Student: The target is an archaeal protein adenylyltransferase, with this sequence: MELSKEEIIKTLEKHRSYLHSCGLRSISLFGSFASGDFSRKSDIDFLVEFQEGRGLFRDTTNVKEFLEKLFDRRIDIVKPTLIRDELKSDILEGKRYEAKI

The starting antibody Fv is: VH: EVQLVQSGAEVKKPGSSVKVSCKASGYKKKPPFIHWVRQAPGQSLEWIGYIMTLINFTDYNQKFKNRATLTVDNPTNTAYMELSSLRSEDTAFYYCVNFGDPPSYWGQGTLVTVSS VL: DIQLTQSPSTLSASVGDRVTITCRASESLLQGGINMLTWFQQKPGKAPKLLMYATDKLQSGVPSRFSGSGSGTEFTLTISSLQPDDFATYYCQQFLQTPLSFGQGTKVEVK

Here is the predicted structure of the unmutated complex.
């Protein structure tokens, strides 16, 4: 199966219960897989928000590890409050595709 | 109240297997990861592996990869650790752990004694 | 694999003393602005108990005399005024990557 924006979103939605149990409130694809400008070695970039009281320590690592096993590829997890100022417009105003979880 | 309750102490002969259970209760949502850690008497802690409880993916410390088997029974919210080909150096307290964000919840421990 | 080395292995102290325990990692534990290091306390016959997470964040219910600091590869746990309840063994643990690993422990015992 080809790894595409559509397949990534479909896979995330298939595992919504587990993503919720890991503390996620929302997850969106951005970066090269969202724009279509990716290679075989590109990381998959996700912008995530955690439920209140979650994402403080281990939740981010747990989500990253799950997604790496799920997609068999390096995963980059970004939280909105931790985006460096010089990258904010690229990430927040660029193409993003939210999975319905 | 959140709890991890483990099965009782076991005495085993070398070459046999042991299966330790860990029932999770009091969780609002099922814990997504259950880890297993052991501690030989008077020694430090050693990570065995974890199981992603809803999707049954496992990751093992290489030391145990061919002897440890982690499983979960989701209807009963019970995790299991089976260790085969037991040796005397496997004598230890075995703990199931939910490393939360935070807190961490540990089972009470299960002493497994391997002797001839 | 990430190795954690604690020092000292054993520490003799009296009630009221300031106690400092160090944990050194073989590689940086920093990920996304968070140091993936945890401190546990263990008393004989009991499971470890979480004291601190993310280096310097105190677990709910843990007395404020416990504090943590450090970044990257070097971390400390400090007890500002040792109490009778604090005689125990302390472990650092990393949650950056599998296999997860623990320091060898530091036993704090009565002088």
């Amino acid at each position: 199966m080809e790894l595409s924006k559509e397949e990534i979103i479909k896979t995330l939605e298939k595992h919504r219960s587990y993503l919720h149990s890991c503390g996620l409130r929302s997850i969106s694809l951005f970066g090269s897989f969202a724009s279509g400008d990716f290679s075989r070695k590109s990381d998959i970039d996700f912008l995530v928000e955690f439920q209140e009281g979650r994402g403080l320590f281990r939740d981010t690592t747990n989500v990253k590890e799950f997604l790496e096993k799920l997609f068999d590829r390096r995963i980059d997890i970004v939280k909105p409050t931790l985006i460096r100022d010089e990258l904010k417009s690229d990430i927040l105003e660029g193409k993003r595709y939210e999975a319905k979880i | 109240e959140v709890q991890l309750v483990q099965s009782g102490a076991e005495v085993k002969k070398p070459g046999s297997s042991v299966k330790v259970s860990c029932k999770a209760s009091g969780y609002k949502k099922k814990p997504p990861f259950i880890h297993w850690v052991r501690q030989a008497p008077g020694q430090s802690l050693e990570w065995i592996g974890y199981i992603m409880t809803l999707i049954n993916f496992t990751d093992y410390n290489q030391k145990f990869k061919n002897r440890a088997t982690l499983t979960v029974d989701n209807p009963t919210n019970t995790a299991y650790m089976e260790l085969s080909s037991l040796r005397s150096e496997d004598t230890a307290f075995y703990y199931c752990v939910n490393f939360g964000d935070p807190p961490s919840y540990w089972g009470q421990g299960t002493l497994v004694t391997v002797s001839s | 694999d990430i190795q954690l080395t604690q020092s000292p292995s054993t520490l003799s102290a009296s009630v009221g003393d300031r106690v400092t325990i160090t944990c050194r990692a073989s590689e940086s534990l920093l990920q996304g602005g968070i140091n993936m290091l945890t401190w546990f306390q263990q008393k004989p016959g009991k499971a470890p108990k979480l004291l601190m997470y993310a280096t310097d964040k105190l677990q709910s219910g843990v007395p404020s005399r416990f504090s943590g600091s450090g970044s990257g590869t070097e971390f400390t746990l400090t007890i500002s005024s040792l109490q009778p309840d604090d005689f125990a063994t302390y472990y650092c643990q990393q949650f950056l990557q599998t296999p997860l690993s623990f320091g060898q422990g530091t036993k704090v015992e009565v002088k």

Tutor: All the structures and binding effects we discuss are computed by a model rather than measured.

Student: With each chain numbered sequentially, the first round is VL p.Met36Gln. This CDR-L1 methionine rests against target Phe57. How is predicted binding affected?

Tutor: Positively, so this variant becomes the parent. VL Gln36 still touches target Phe57 and adds a hydrogen bond to target Thr61. Glutamine has roughly methionine's reach but ends in an amide, which probably suits a spot between a ring and a hydroxyl.

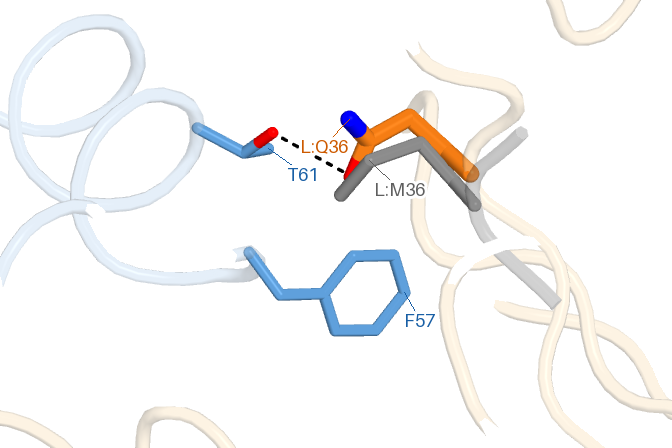
VL p.Met36Gln beside target Phe57 and Thr61, with the old side chain gray, the new one orange and target residues blue. Each close-up shows one of several predicted models, with close polar atoms joined by dashes; some don't hold up in repeat predictions, and the text doesn't count them.

Student: In CDR-H2, VH Ile55 lies against target Tyr18 and Phe66. How would VH p.Ile55Val change engagement with the target?

Tutor: It strengthens predicted engagement, and the edit joins the parent. Valine reaches both rings with one carbon fewer. It may fit more comfortably, though the contacts alone don't explain the gain.

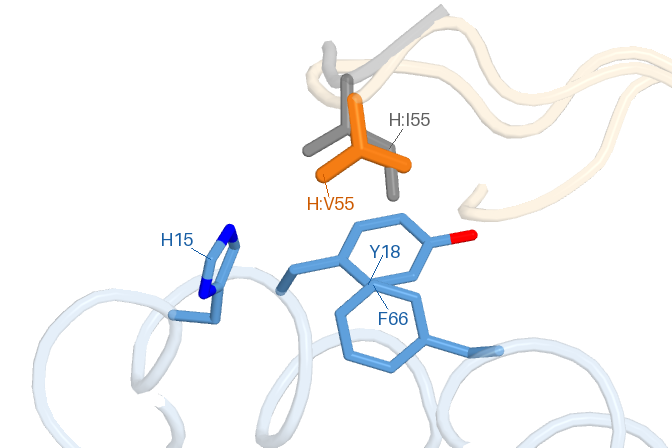
VH p.Ile55Val with target His15, Tyr18 and Phe66.

Student: VH Phe33 touches target Asn62, and VH Phe57 meets target Phe66, Lys69 and Leu70. True or false: with VH p.Phe33Tyr + p.Phe57Tyr, the binder no longer binds as well as the parent.

Tutor: True, it is predicted to bind far less well, and the model cannot place it reliably on the target. Each ring gains a hydroxyl, which is costly to bury without a partner. That may be the trouble, but either edit or both could be responsible.

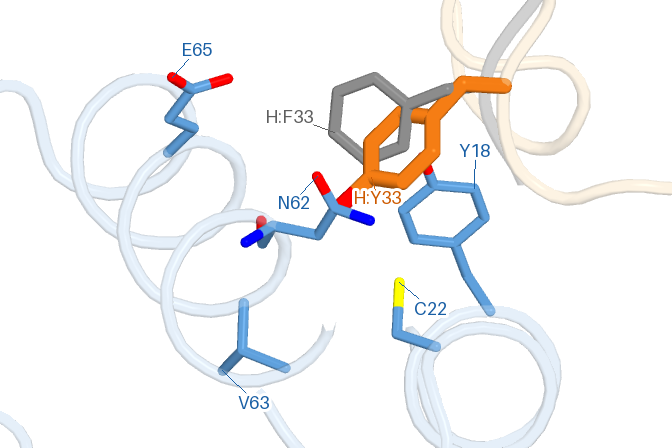
VH p.Phe33Tyr, laid onto the parent's pose, with target Tyr18, Cys22, Asn62, Val63 and Glu65.

Student: VH Thr53, in CDR-H2, only grazes target Tyr18. If VH p.Thr53Val were adopted, would it be worth keeping for binding?

Tutor: Not especially; predicted binding barely changes, and the parent stays. Valine is just as peripheral, so the threonine hydroxyl seems to contribute little.

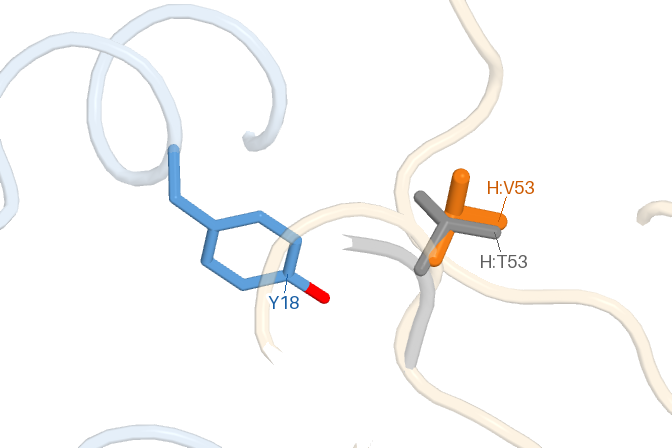
VH p.Thr53Val near target Tyr18.

Student: VH Tyr50, in the same loop, leans on target Glu65 and hydrogen-bonds to it. What does VH p.Tyr50Trp do to predicted binding?

Tutor: It lowers it sharply. Tryptophan loses target Glu65 and lies against target Lys69 instead. New hydrogen bonds from VL Thr38 and Gln93 to target Arg58 don't compensate. The tyrosine hydroxyl is probably well placed for the carboxylate, an arrangement the bulkier indole cannot copy.

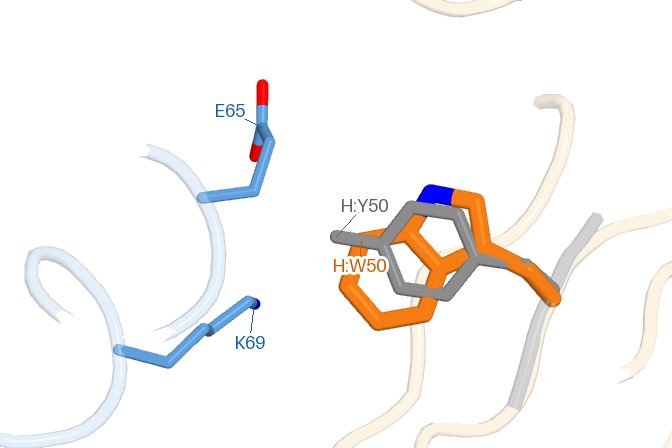
VH p.Tyr50Trp with target Glu65 and Lys69.

Student: Back to VH Phe57, against target Phe66, Lys69 and Leu70. How would VH p.Phe57Met change engagement?

Tutor: It leaves modelled engagement essentially unchanged, so phenylalanine stays. Methionine covers the same residues, which suggests this patch needs a sizeable nonpolar group but not necessarily a ring.

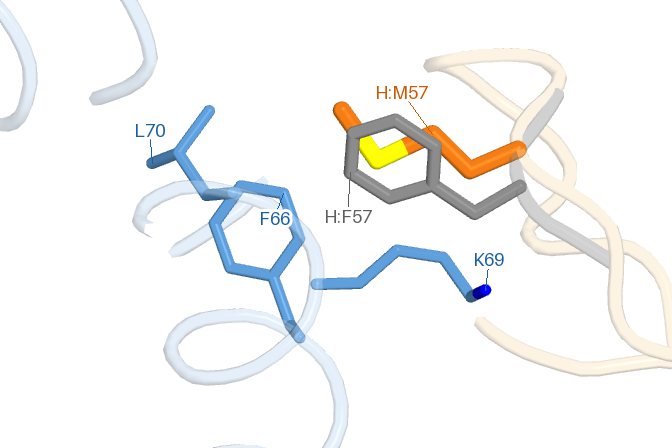
VH p.Phe57Met with target Phe66, Lys69 and Leu70.

Student: VH Asp101, in CDR-H3, hydrogen-bonds to the target backbone from Gly55 through Asp59, but sits near the like charge of target Asp59. True or false: VH p.Asp101Ser binds less well than the parent.

Tutor: True, the prediction is weaker. Serine removes the repulsion and hydrogen-bonds to target Asp59, but gives up the backbone network. A carboxylate can gather several backbone NH groups where a turn enters a helix, and that apparently outweighs the unfavorable charge nearby.

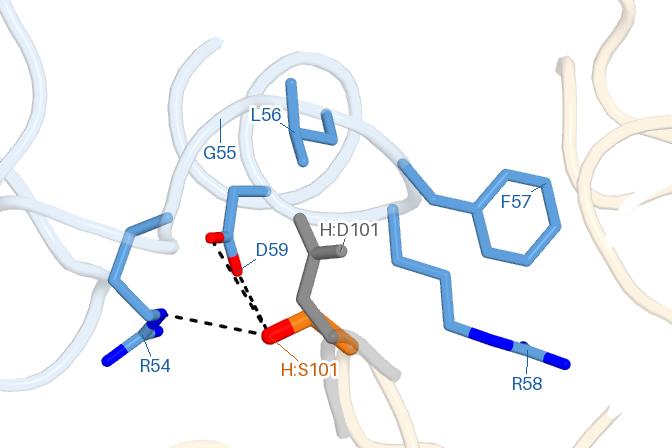
VH p.Asp101Ser with target Arg54, Gly55, Leu56, Phe57, Arg58 and Asp59.

Student: Would VH p.Thr53Ile be worth keeping, where threonine just skims target Tyr18?

Tutor: Not especially; expected binding is about the same. Isoleucine hardly reaches the ring either. A salt bridge appears between VH Asp59 and target Lys69, without evident benefit. With threonine, valine and isoleucine all alike, this position looks tolerant.

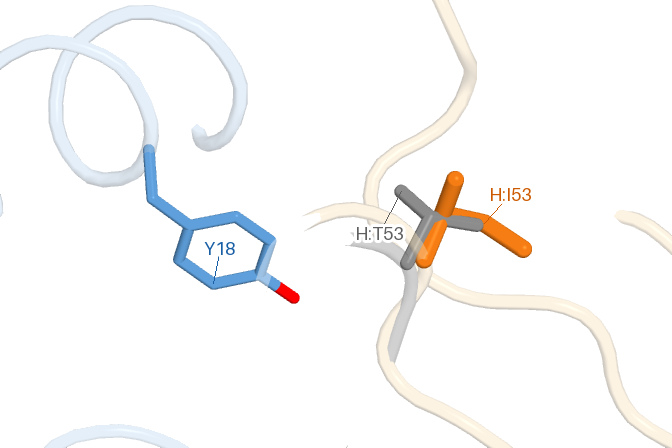
VH p.Thr53Ile near target Tyr18.

Student: VH Lys30, in CDR-H1, brushes target Ser21. How is predicted binding affected by VH p.Lys30Thr?

Tutor: It isn't, really. Threonine makes no lasting contact with the target, so the lysine's length and charge probably matter little at this edge.

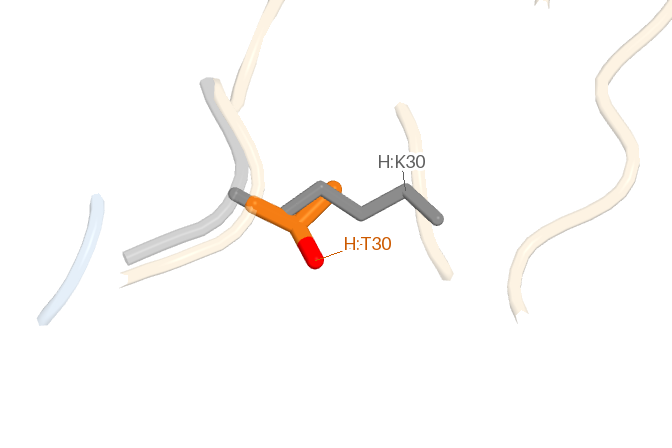
VH p.Lys30Thr, with no target residue close enough to be drawn.

Student: VH Val55 sits against target Tyr18 and Phe66. How would VH p.Val55Tyr change engagement?

Tutor: It greatly weakens predicted engagement. Tyrosine touches both rings and even hydrogen-bonds to target His15, but VH Met52 loses its contact with target Tyr18. Since valine beats both isoleucine and tyrosine, I infer that space is limited and extra bulk disturbs the neighbors.

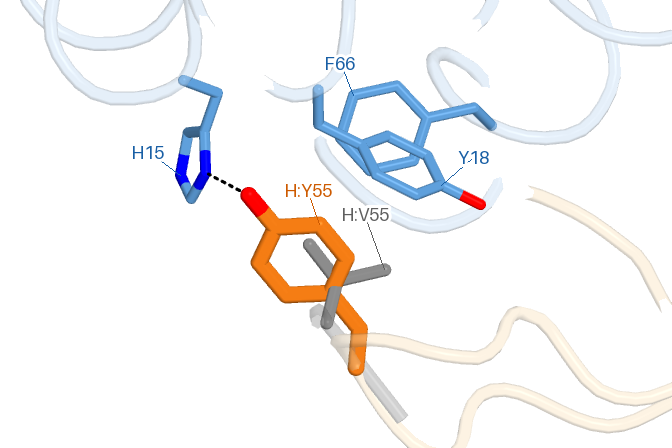
VH p.Val55Tyr with target His15, Tyr18 and Phe66.

Student: VL Gly32, in CDR-L1, is just within reach of target Leu82, and the framework residue VL Tyr53 presses on target Phe57. True or false: VL p.Gly32Val + p.Tyr53Ala binds less well than the parent.

Tutor: True, and by a wide predicted margin, with no dependable binding pose. Alanine takes away a ring that covered target Phe57, while a branched valine could strain a loop built around glycine. We can't separate the two effects.

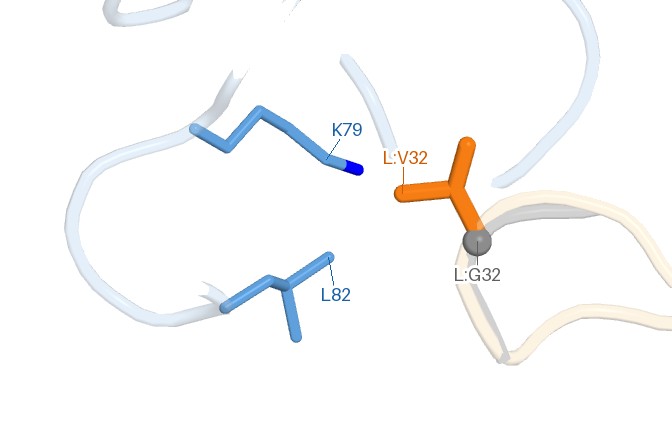
VL p.Gly32Val, laid onto the parent's pose, with target Lys79 and Leu82.

Student: VL Phe95, in CDR-L3, lies against target Phe57 and Arg58, with a backbone hydrogen bond to the latter. Would VL p.Phe95Gln be worth keeping?

Tutor: No, computed binding declines steeply. Glutamine retains the backbone bond and the contact with target Phe57, but no longer nestles against target Arg58. The long arginine side chain likely prefers a nonpolar surface here to an amide.

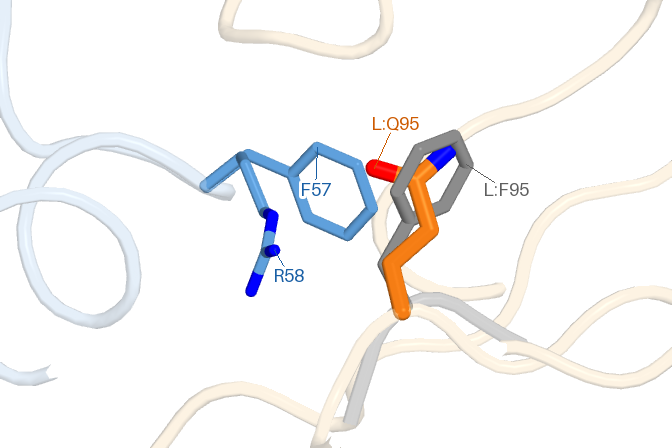
VL p.Phe95Gln with target Phe57 and Arg58.

Student: VH Lys29, in CDR-H1, has only a glancing contact with target His20. How is predicted binding affected by VH p.Lys29Tyr?

Tutor: Hardly at all, so it isn't carried forward. Tyrosine settles against target Ser21, but a ring touching a small polar residue at the rim probably buries little.

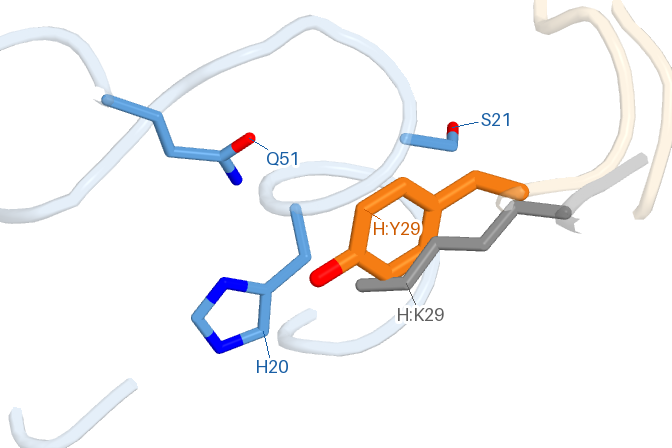
VH p.Lys29Tyr with target His20, Ser21 and Gln51.

Student: VL Gln31, in CDR-L1, hydrogen-bonds to target Thr61, and VL Leu100, in CDR-L3, grazes target Arg58. How would VL p.Gln31Tyr + p.Leu100Tyr change engagement?

Tutor: It strengthens predicted engagement, and both edits enter the parent. VL Tyr31 lies against target Thr60, Lys64 and Ile77 and hydrogen-bonds to the backbone of target Ile75 and Ile77. VL Tyr100 only skims target Thr61 and Glu65, and the salt bridge from VH Asp59 to target Lys69 reappears. Tyrosine's ring and hydroxyl plausibly suit a site where a helix meets a strand, but neither edit is tested alone, so the credit belongs to the pair.

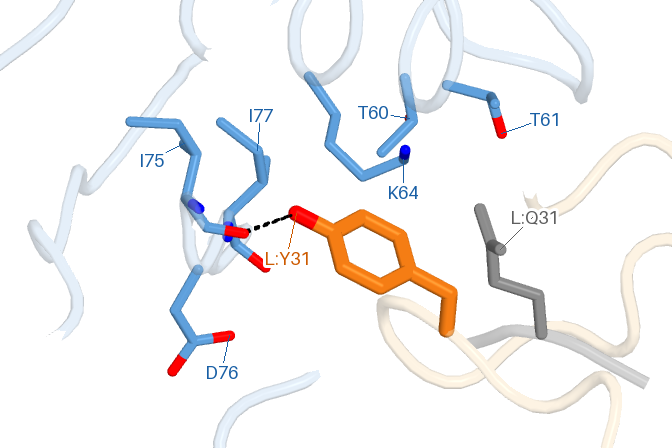
VL p.Gln31Tyr with target Thr60, Thr61, Lys64, Ile75, Asp76 and Ile77.

Student: In this parent, VL Ile34 touches target Phe57, and VL Phe95 touches target Arg58 and Thr61. True or false: VL p.Ile34Val + p.Phe95Leu binds less well.

Tutor: False; it is predicted to bind about as well, and the parent stands. Valine still meets target Phe57. Leucine lies against target Arg58 and makes a backbone hydrogen bond to it, although VH Phe99 and Gly100 lose their hold on that arginine. Beside the glutamine result, this suggests VL position 95 needs nonpolar character more than a ring, though the second edit and different parent blur the comparison.

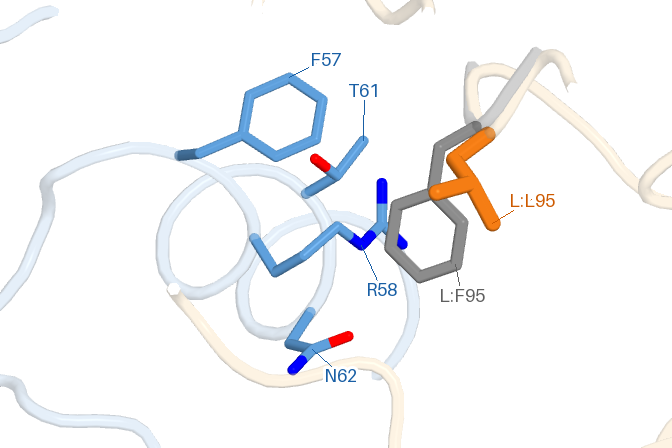
VL p.Phe95Leu with target Phe57, Arg58, Thr61 and Asn62.

Student: VL Gly32 is now loosely in touch with target Ile77, Lys79 and Leu82. Would VL p.Gly32Gln be worth keeping?

Tutor: Not especially; modelled binding barely moves. Glutamine hydrogen-bonds to the backbone of target Ile77, but VL Tyr31 loses its bond to target Ile75 and its packing against target Ile77. The neighbors seem to trade contacts along the same strand. Glycine, at least, doesn't look essential in this parent.

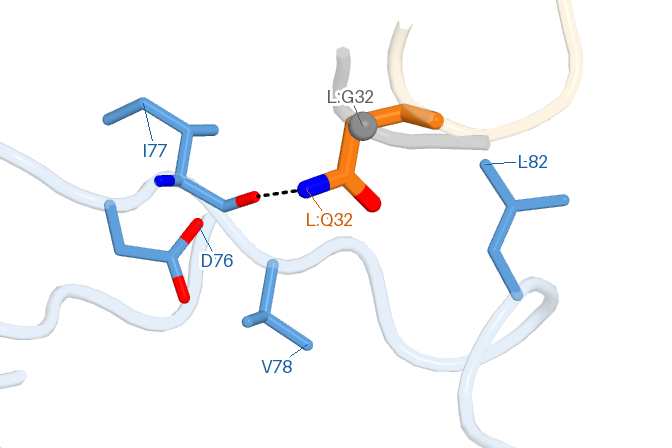
VL p.Gly32Gln with target Asp76, Ile77, Val78 and Leu82.

Student: VL Leu96, in CDR-L3, makes a backbone hydrogen bond to target Lys64. How is predicted binding affected by VL p.Leu96Ile?

Tutor: It isn't, really, so leucine stays. Isoleucine keeps that bond, as one might expect of a main-chain contact. Hydrogen bonds around target Arg58 and Thr61 rearrange with no apparent net effect.

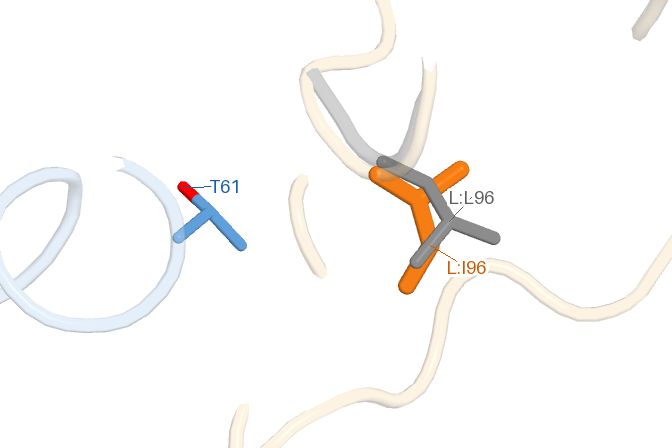
VL p.Leu96Ile near target Thr61.

Student: Which design comes out best overall?

Tutor: The one carrying VH p.Ile55Val and VL p.Gln31Tyr + p.Met36Gln + p.Leu100Tyr. It is predicted to bind far better than the starting design, with a confidently modelled interface. Its sequence is: VH: EVQLVQSGAEVKKPGSSVKVSCKASGYKKKPPFIHWVRQAPGQSLEWIGYIMTLVNFTDYNQKFKNRATLTVDNPTNTAYMELSSLRSEDTAFYYCVNFGDPPSYWGQGTLVTVSS VL: DIQLTQSPSTLSASVGDRVTITCRASESLLYGGINQLTWFQQKPGKAPKLLMYATDKLQSGVPSRFSGSGSGTEFTLTISSLQPDDFATYYCQQFLQTPYSFGQGTKVEVK

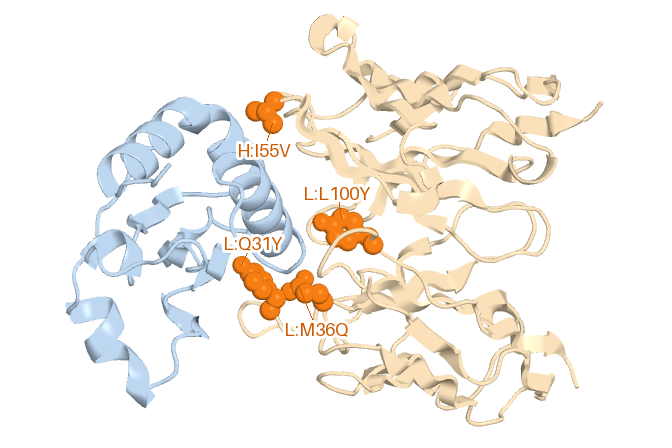
The final complex, with the target pale blue, the binder pale orange and the side chains that differ from the start shown as orange spheres.

Student: So what does this target want from a binder?

Tutor: The predictions favor a carboxylate at VH 101 for the backbone of target Gly55 through Asp59, and tyrosine at VH 50 for target Glu65. Against target Tyr18 and Phe66, they favor a small nonpolar residue at VH 55, with a larger one, phenylalanine or methionine, at VH 57 toward target Leu70.

On the other chain, they favor a nonpolar residue at VL 95 against target Arg58 and glutamine at VL 36 for target Thr61. Tyrosine at VL 31, tested only alongside VL Tyr100, extends the interface to the strand holding target Ile75 and Ile77. Target Phe57 stays covered by VL Ile34, Tyr53 and Ala54.

They disfavor added bulk at VH 50 or 55, serine at VH 101, glutamine at VL 95, and the pairs VH p.Phe33Tyr + p.Phe57Tyr and VL p.Gly32Val + p.Tyr53Ala. The edits at peripheral VH 29, 30 and 53 make little difference, and a new hydrogen bond seems to offer little when it displaces good contacts nearby.